# Editing an antibody Fv against a DUF433 protein

The target is a bacterial DUF433 domain-containing protein: MSTERFQPTEHPHVDKILGASGIWQAVIKGTYVRVWALVGCHKRGMDEWEILRGFPTITAAQLCDALSYYNDHKDEIEAFIEKNERAYDGLLNEEQEVKT

The starting Fv, numbered sequentially along each chain: VH: QVQLVQSGAEVRKPGASVKVSCKASGDSLYYYTISWVRQAPGQGLEWMGSIIIFTRTTAYAQKFQGRVTITADESTSTAYMELSSLRSEDTAIYYCARSTIKSLYFGSWGKGTLVTVSS VL: DIQMTQSPSTLSASIGDRVTITCRASEGIRNYLAWYQQKPGKAPKLLIYKASKLQSGAPSRFSGSGSGTDFTLTISSLQPDDFATYYCQQVYNWPLTFGGGTKLEIK

Predicted starting complex, target first:
Amino acid sequence: MSTERFQPTEHPHVDKILGASGIWQAVIKGTYVRVWALVGCHKRGMDEWEILRGFPTITAAQLCDALSYYNDHKDEIEAFIEKNERAYDGLLNEEQEVKT
Amino acid sequence: QVQLVQSGAEVRKPGASVKVSCKASGDSLYYYTISWVRQAPGQGLEWMGSIIIFTRTTAYAQKFQGRVTITADESTSTAYMELSSLRSEDTAIYYCARSTIKSLYFGSWGKGTLVTVSS
Amino acid sequence: DIQMTQSPSTLSASIGDRVTITCRASEGIRNYLAWYQQKPGKAPKLLIYKASKLQSGAPSRFSGSGSGTDFTLTISSLQPDDFATYYCQQVYNWPLTFGGGTKLEIK
């Protein structure tokens, strides 16, 4: 396992993780579920049940705390969402060919 | 367009283990869910388990809990399924399939790996 | 676990027939249902997703309907290429589960 460093935040279910890229990211404590991925799903209209089904290791309380963290750290999370626009294909799309 | 390339056919004796690979070509597996589905001769499809590589999360069917291990290596875009304590009833074709996290529909399938367990 | 019951298990039909295959879930799954087609010696292929949406590249003679617990796959005019085994699958909740399959044979 890589040597990853974790740092707590003021949100009890949210830690920061330092990955191999040298960039700190907010995650659900005890998991590799990124807060930006949860927030991105929420902003695109997925309801709580859809999100929890797609990320089965987290709880409703953890999801709520991630959304709360977002409200306290909007610029941080929005920057990650924008940077990871292509990742959304794997997170959100149906398994079908892109129409173009 | 992703292609899922699976490892070749395997023959094992009862009690052994087998590890089947599933490599993505043309795209990454990182932001996807990889599922393993088996089909015994003349039988239907049976979901064994899945891995969400992005979050390092696994889920297993209860029937296989304790015997199946699903892993992935992002650097090679390869997922693995290992089945231990093999029995003759484990003779089957083992498929990998890819889905998104939202939809979980198996939109891309490997061609299958025949595993034969014979005494 | 959500059990998926397909019927019939085997169906004999002639080219040009309208064919209907059914799938019932043991509890409500909204529209989180897929249909797969599998030919002998080949991997399954996604045909219908979200109960009623036709996968890219699938023939328009295939349609799906239903929600909740009762679902159907319909082939409006059976073609030679359609003789295969069909599986439904719920993707509503873990564990993901398949129906037992319906083998569509030439009459």
């Amino acid at each position: 396992m890589s040597t990853e460093r974790f740092q707590p935040t003021e949100h009890p279910h949210v830690d920061k993780i330092l990955g191999a890229s040298g960039i700190w990211q907010a995650v659900i404590k005890g998991t590799y579920v990124r807060v930006w991925a949860l927030v991105g799903c929420h902003k695109r209209g997925m309801d709580e049940w859809e999100i929890l089904r797609g990320f089965p290791t987290i709880t409703a309380a953890q999801l709520c705390d991630a959304l709360s963290y977002y409200n306290d750290h909007k610029d941080e999370i929005e920057a990650f969402i924008e940077k990871n626009e292509r990742a959304y294909d794997g997170l959100l799309n149906e398994e079908q060919e892109v129409k173009t | 367009q992703v292609q899922l390339v699976q490892s070749g056919a395997e023959v094992r004796k009862p009690g052994a283990s087998v590890k089947v690979s599933c490599k993505a070509s043309g795209d990454s597996l990182y932001y996807y869910t990889i599922s393993w589905v088996r089909q015994a001769p003349g039988q239907g499809l049976e979901w064994m388990g899945s891995i969400i590589i992005f979050t390092r999360t696994t889920a297993y069917a209860q029937k296989f809990q304790g015997r199946v291990t699903i892993t992935a290596d992002e650097s090679t875009s390869t997922a693995y399924m290992e089945l231990s304590s093999l029995r003759s009833e484990d003779t089957a074709i083992y498929y990998c399939a890819r889905s998104t996290i939202k939809s979980l529909y198996f939109g891309s399938w490997g061609k299958g790996t025949l595993v034969t367990v014979s005494s | 676990d959500i059990q998926m019951t397909q019927s019939p298990s085997t169906l004999s039909a002639s080219i040009g027939d309208r064919v209907t295959i059914t799938c019932r879930a043991s509890e409500g799954i909204r529209n989180y249902l897929a249909w797969y087609q599998q030919k002998p010696g080949k991997a399954p292929k996604l045909l219908i997703y979200k109960a009623s949406k036709l996968q890219s590249g699938a023939p328009s003679r295939f349609s799906g309907s239903g929600s909740g617990t009762d679902f159907t796959l319909t082939i409006s005019s059976l073609q030679p290429d359609d003789f295969a085994t069909y599986y439904c699958q719920q993707v509503y909740n873990w564990p993901l589960t398949f129906g037992g399959g319906t083998k569509l044979e030439i009459k």

Every structure and binding outcome here is a prediction drawn from a modeled interface, not a measurement.

## 1. VL Y32F

VL Y32, in CDR-L1, lay against target W49 and R53 and hydrogen-bonded to target E50. Replacing it with phenylalanine was predicted to be neutral, so the starting design remained the reference, the best design so far.

The new ring touched target W49 and E50 but lost the hydrogen bond and the R53 contact. The hydroxyl probably added little, since an exposed hydrogen bond competes with water.

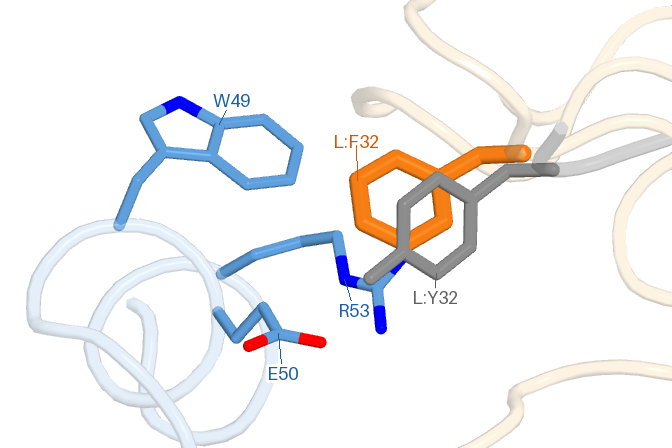
VL Y32F beside target W49, E50 and R53, with the old side chain gray, the new one orange and target residues blue. Only one of the repeated predictions is pictured each time, with dashes for its possible hydrogen bonds; a bond that most other predictions lack is treated as absent in the text.

## 2. VH I101F and VH K102L

In CDR-H3, VH I101 rested on target G54, F55 and L91. VH K102 touched target M46 and L92 and made backbone hydrogen bonds to R53 and L91. Predicted affinity held steady with both edits, and neither was kept.

VH F101 lost target G54, while VH L102 reached M46, G54, F55 and L91, keeping only the bond to R53. The pair seemed to redistribute hydrophobic contact without improving it.

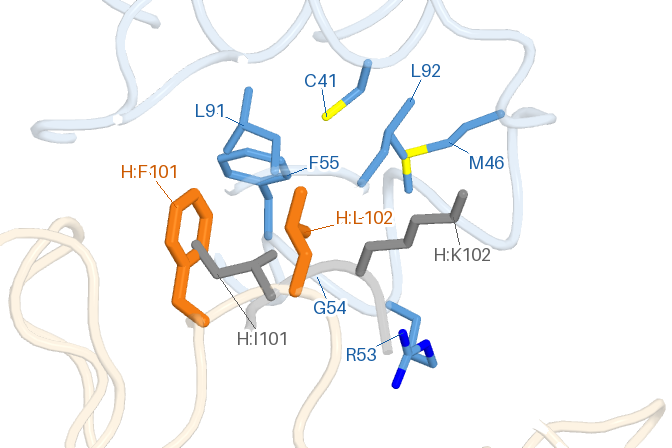
VH I101F and K102L among target M46, R53, G54, F55, L91 and L92.

## 3. VH F54M

VH F54, in CDR-H2, nestled against target R34, W36, A37 and L91, and its backbone hydrogen-bonded to R34. Methionine here was predicted to be deleterious and was dropped.

VH M54 retained only the contact with target L91. Although hydrophobic, a slender, flexible chain probably could not cover the surface that the flat ring had.

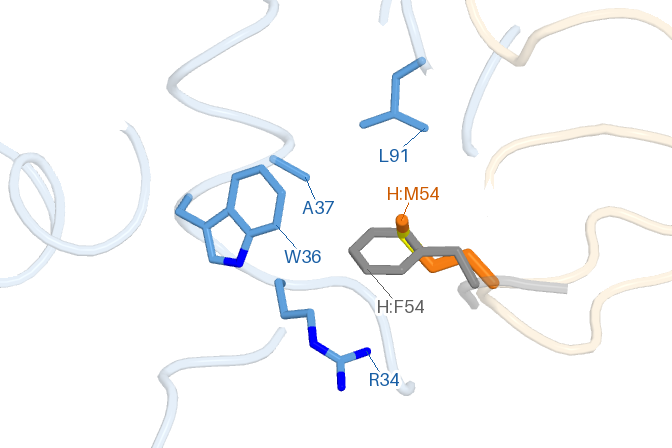
VH F54M with target R34, W36, A37 and L91.

## 4. VH F54D

The same ring, lying among target R34, W36, A37 and L91, became aspartate. Predicted affinity decreased sharply, and the reference stood.

This mutant could not be placed on the target with confidence, so its contacts are unknown. Target R34 might look like a salt-bridge partner, but the surrounding patch is largely nonpolar. Losing the ring and pushing a charge into that patch were plausibly both costly.

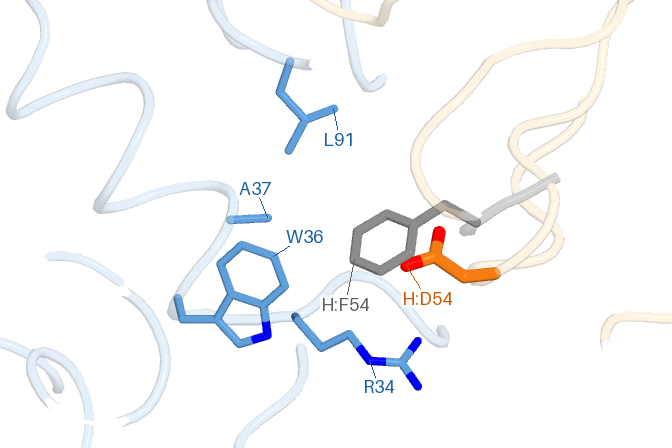
VH F54D with target R34, W36, A37 and L91.

## 5. VH S99T and VL S56N

VH S99, in CDR-H3, grazed target E95, and VL S56, in CDR-L2, grazed target E97. The pair was predicted to be neutral and was not carried forward.

VH T99 found no consistent partner, and VL N56 only brushed target Q96. These mild polar swaps at the rim probably had little to gain or lose.

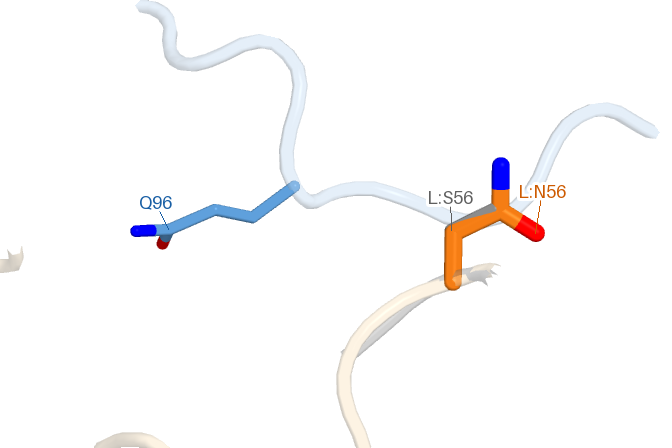
VL S56N near target Q96, with the old binder superimposed on the new pose.

## 6. VH G107N and VL W94Y

VH G107, in CDR-H3, only skimmed target E95, while VL W94, in CDR-L3, hydrogen-bonded to the backbone of target R53. Together the edits increased predicted affinity, and this mutant became the reference.

VL Y94 gave up that bond and settled against target P56, and VH N107 lightly touched target Q96. Elsewhere, VH T100 gained target L92 but lost its bond to N93, VH I52 left P56, and VH Y30 lost its bond to R34. Aromatic rings pair well with proline, which may have helped, but neither edit was tested alone.

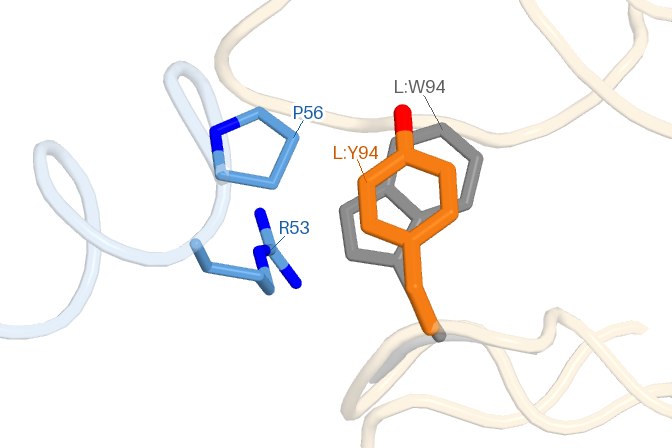
VL W94Y beside target R53 and P56.

## 7. VH S108H

VH S108, at the end of CDR-H3, had no lasting contact with the target. Histidine left predicted affinity essentially unchanged, so serine stayed.

VH H108 did not engage the target either, which suggests that the extra bulk had nothing to act on.

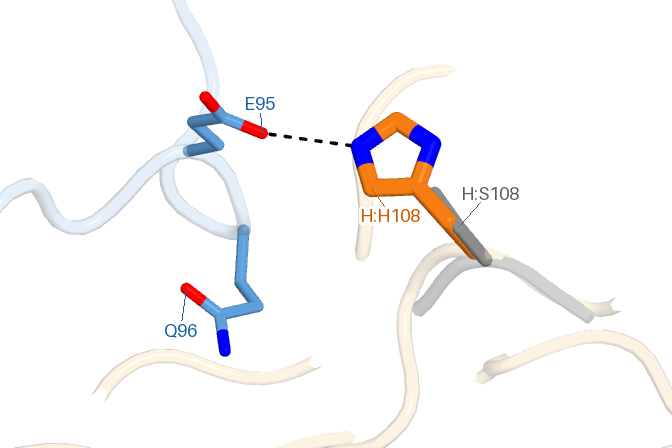
VH S108H with target E95 and Q96.

## 8. VH Y105I

VH Y105 was another CDR-H3 residue without a regular partner on the target. The switch to isoleucine was predicted to be beneficial and joined the reference.

VH I105 made no stable contact itself. However, the backbone of VH S103 gained a hydrogen bond to target R53, VH Y31 reached target W36, and VH Y30 recovered its bond to target R34. The effect was probably indirect, perhaps through a change in how the loop sat.

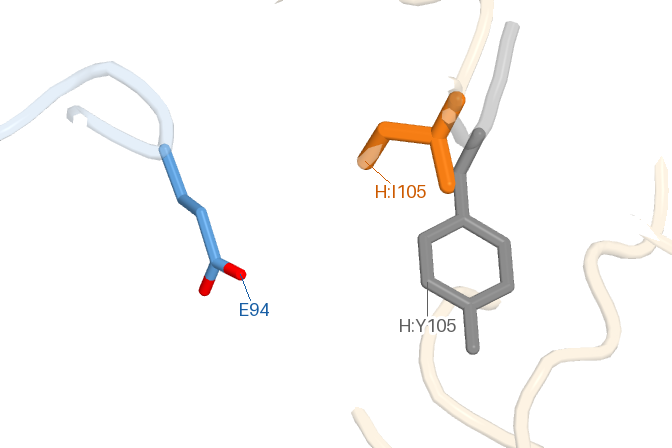
VH Y105I with target E94.

## 9. VH I101V

VH I101 sat on target G54, F55 and L91, and by now formed backbone-to-backbone hydrogen bonds with G90 and L91. Predicted affinity increased when it was shortened to valine, making this mutant the reference.

VH V101 kept the same packing partners and the bond to target L91, but not the one to G90. VH F54 traded target F55 for W36, while VH Y30 and Y31 lost their recent gains. A compact side chain may have seated more easily, though the contacts do not clearly explain the improvement.

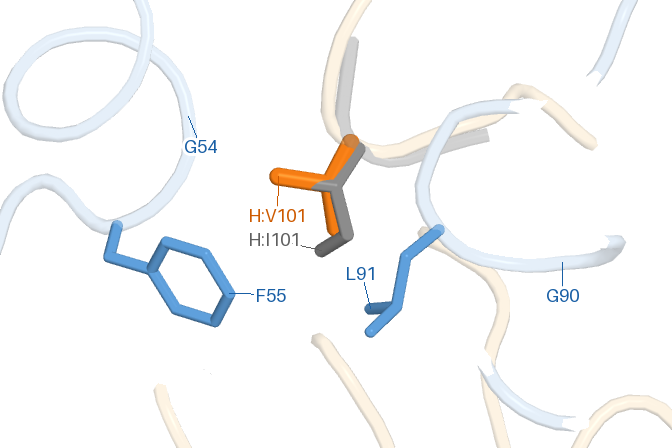
VH I101V among target G54, F55, G90 and L91.

## 10. VH S99G and VL Y92F

VH S99 made only glancing contact with target G90. VL Y92, in CDR-L3, leaned on target W49 and hydrogen-bonded to R53 through its backbone. The combination was predicted to be deleterious, and both edits were discarded.

VL F92 preserved both interactions, and VH G99 had no persistent contact. Glycine might have loosened CDR-H3, or the lost hydroxyl might have mattered, but neither the contacts nor this pairing identified the cause.

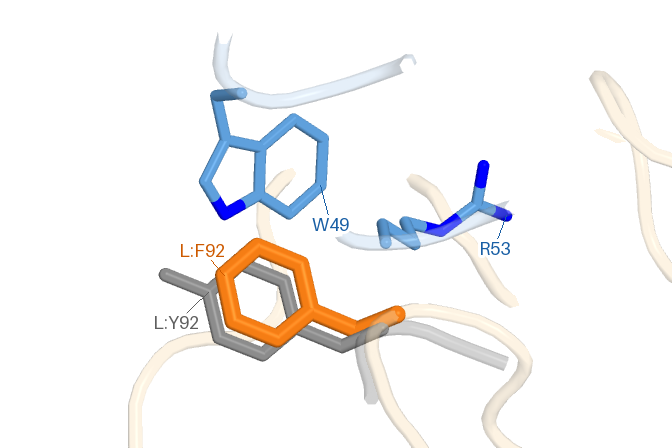
VL Y92F beside target W49 and R53.

## 11. VH Y31R

VH Y31, in CDR-H1, covered target A87 on a helix. With arginine in its place, predicted affinity decreased, and the tyrosine was retained.

VH R31 still touched target A87, and VL S56 picked up target V98, so no lost contact explained the drop. A ring may suit the small nonpolar alanine better than a flexible, charged chain, especially next to positively charged target R86.

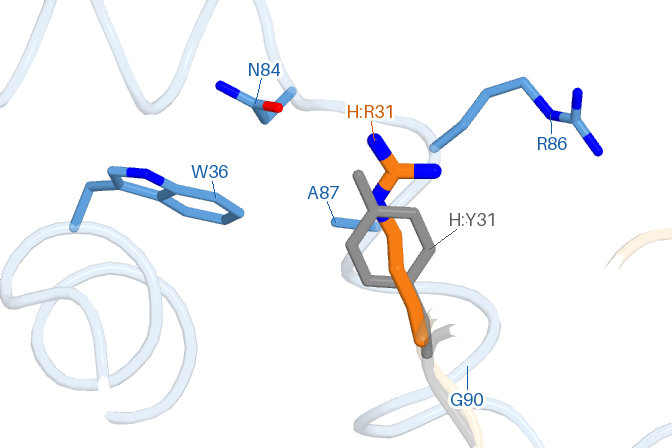
VH Y31R with target W36, N84, R86, A87 and G90.

## 12. VH L104G

VH L104, in CDR-H3, pressed against target R53. Removing its side chain was predicted to be strongly deleterious, and the reference was unchanged.

VH G104 had no reliable hold on the target. New contacts from VH T55 to target F55 and from VL Y32 to target E50 did not compensate. Leucine can shield the nonpolar stem of an arginine, and glycine probably both removed that cover and made the loop floppier.

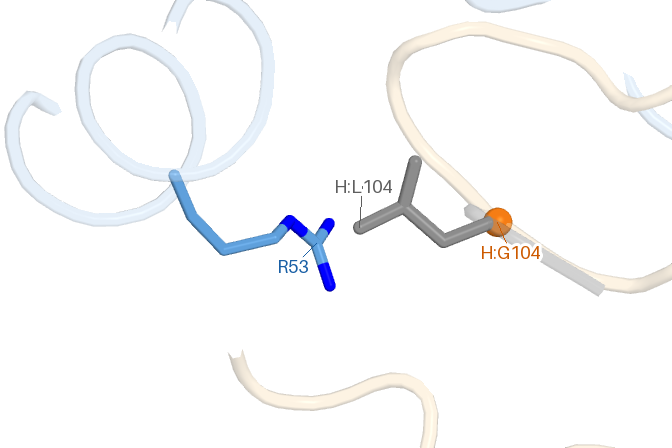
VH L104G beside target R53.

## 13. VH F54L

VH F54 still packed against target R34, W36, A37 and L91, with its backbone bonded to R34. Leucine brought a large decrease in predicted affinity and was rejected.

VH L54 kept the hydrogen bond but none of the packing, although VH T55 gained target F55. Since methionine and aspartate also fared worse than phenylalanine, this patch appeared to need a broad aromatic face, with hydrophobicity alone falling short.

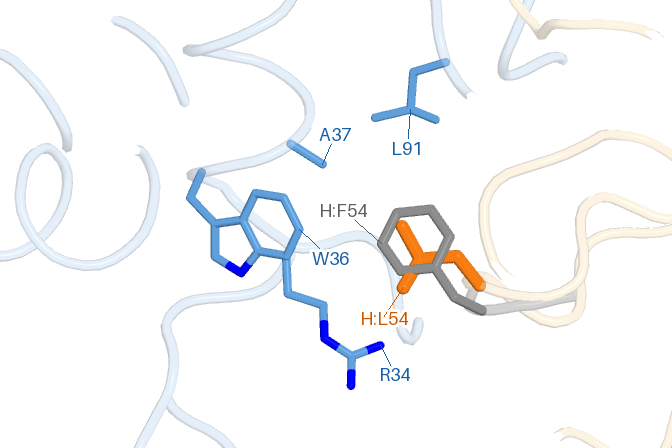
VH F54L with target R34, W36, A37 and L91.

## 14. VL Y32F

This edit returned on the current reference, where VL Y32 touched target W49 and R53 but no longer hydrogen-bonded to E50. It was again predicted to be neutral and was left out.

VL F32 kept both contacts, supporting the idea that the ring supplied what this position contributed.

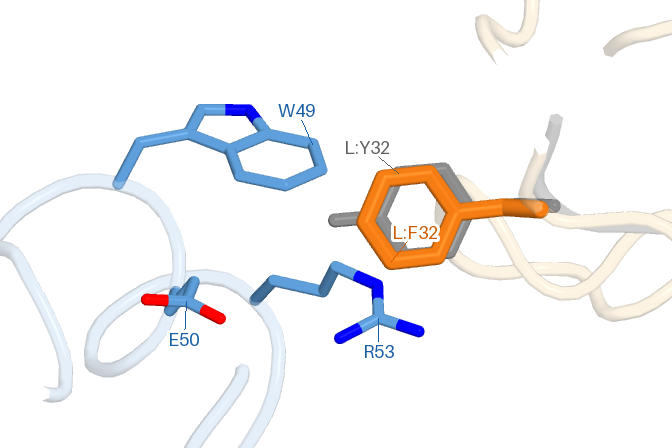
VL Y32F with target W49, E50 and R53.

## 15. VL R30L and VL Y32F

Both CDR-L1 residues lay against target W49, and VL Y32 also met target R53. Changing them together made no appreciable difference to predicted affinity, so the reference stayed.

VL F32 held its contacts, while VL L30 lost steady contact with the target. The ring at VL 32, along with VL Y92, may have covered target W49 well enough.

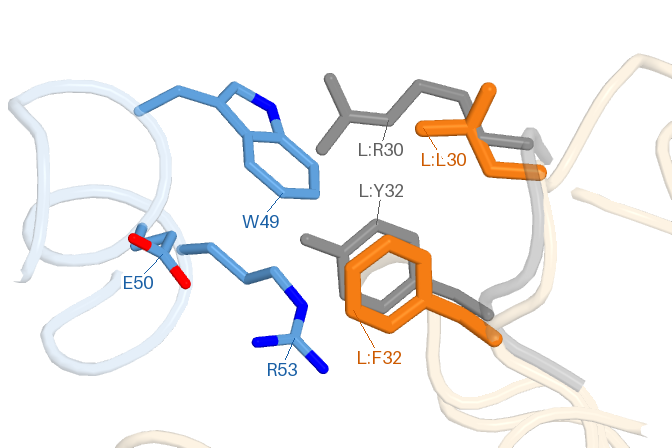
VL R30L and Y32F near target W49, E50 and R53.

## 16. VH V101T and VL N93D

VH V101 contacted target G54, F55 and L91, with a backbone bond to L91, while VL N93, in CDR-L3, just brushed target R53. This mutant was predicted to be neutral and was not adopted.

VH T101 kept those interactions and added a backbone bond to target G90, and VH Y31 reached target R86. VL D93 formed no salt bridge with R53. Threonine's valine-like shape probably preserved the fit, though the paired edits could have offset each other.

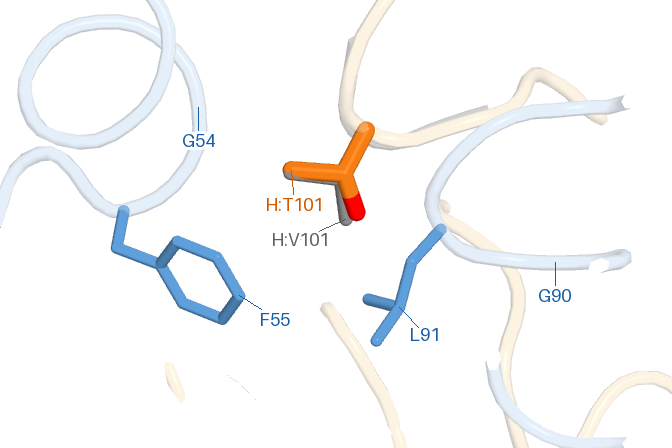
VH V101T among target G54, F55, G90 and L91.

## 17. VL R30L

VL R30 rested on target W49, its starting salt bridge to target D47 already gone. On its own, leucine was predicted to be neutral and was not kept.

VL L30 again had no settled contact, suggesting that the arginine's contact with the tryptophan was dispensable.

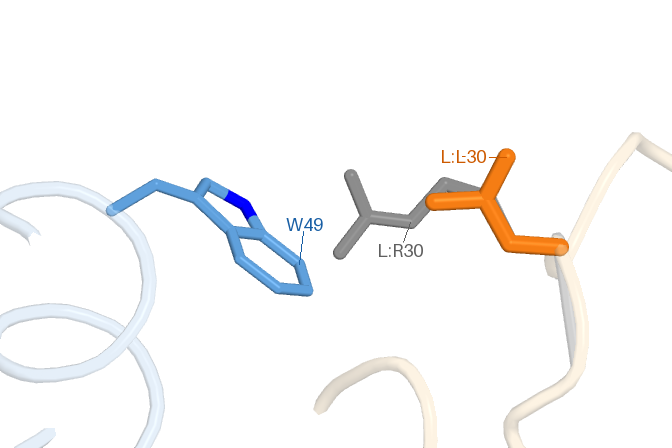
VL R30L beside target W49.

## The best design

Mutant 9 was the best overall, carrying VH I101V, Y105I and G107N and VL W94Y. Its predicted affinity was far higher than the starting design's, and its interface was modeled with confidence.

Its sequence: VH: QVQLVQSGAEVRKPGASVKVSCKASGDSLYYYTISWVRQAPGQGLEWMGSIIIFTRTTAYAQKFQGRVTITADESTSTAYMELSSLRSEDTAIYYCARSTVKSLIFNSWGKGTLVTVSS VL: DIQMTQSPSTLSASIGDRVTITCRASEGIRNYLAWYQQKPGKAPKLLIYKASKLQSGAPSRFSGSGSGTDFTLTISSLQPDDFATYYCQQVYNYPLTFGGGTKLEIK

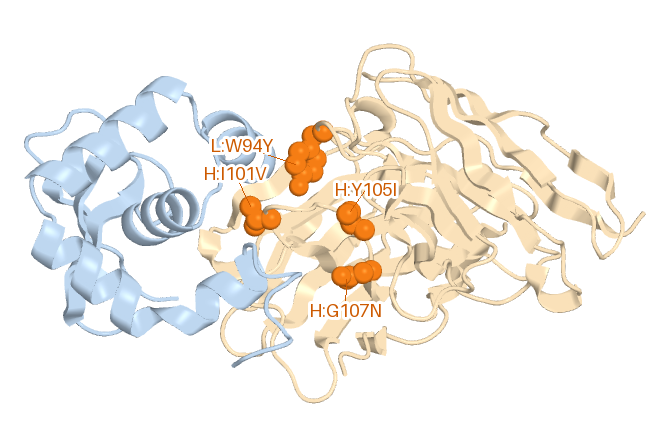
The final complex, with the target pale blue, the binder pale orange and side chains that differ from the start as orange spheres.

## What this target wants

The predictions favor phenylalanine at VH 54, spread across target R34, W36, A37 and L91, and leucine at VH 104 against target R53. Edits at these positions caused the largest predicted losses. Target R53 also drew backbone hydrogen bonds from VH K102 and S103 and from VL V91 and Y92, so the shape of both CDR3 loops likely matters.

On target G54, F55 and L91, the predictions favor a compact branched residue at VH 101, with valine ahead of isoleucine. They also favor tyrosine over arginine at VH 31, and isoleucine over tyrosine at VH 105. Either tyrosine or phenylalanine served at VL 32 beside target W49, and VL 30 and VH 108 tolerated the edits tried. VL Y94, on target P56, and VH N107 were supported only as a pair. VH R56 kept its salt bridge to target E4 in the final model but was never tested.

The predictions argue against aliphatic or acidic residues at VH 54, glycine at VH 104, arginine at VH 31, and the combination of VH S99G with VL Y92F.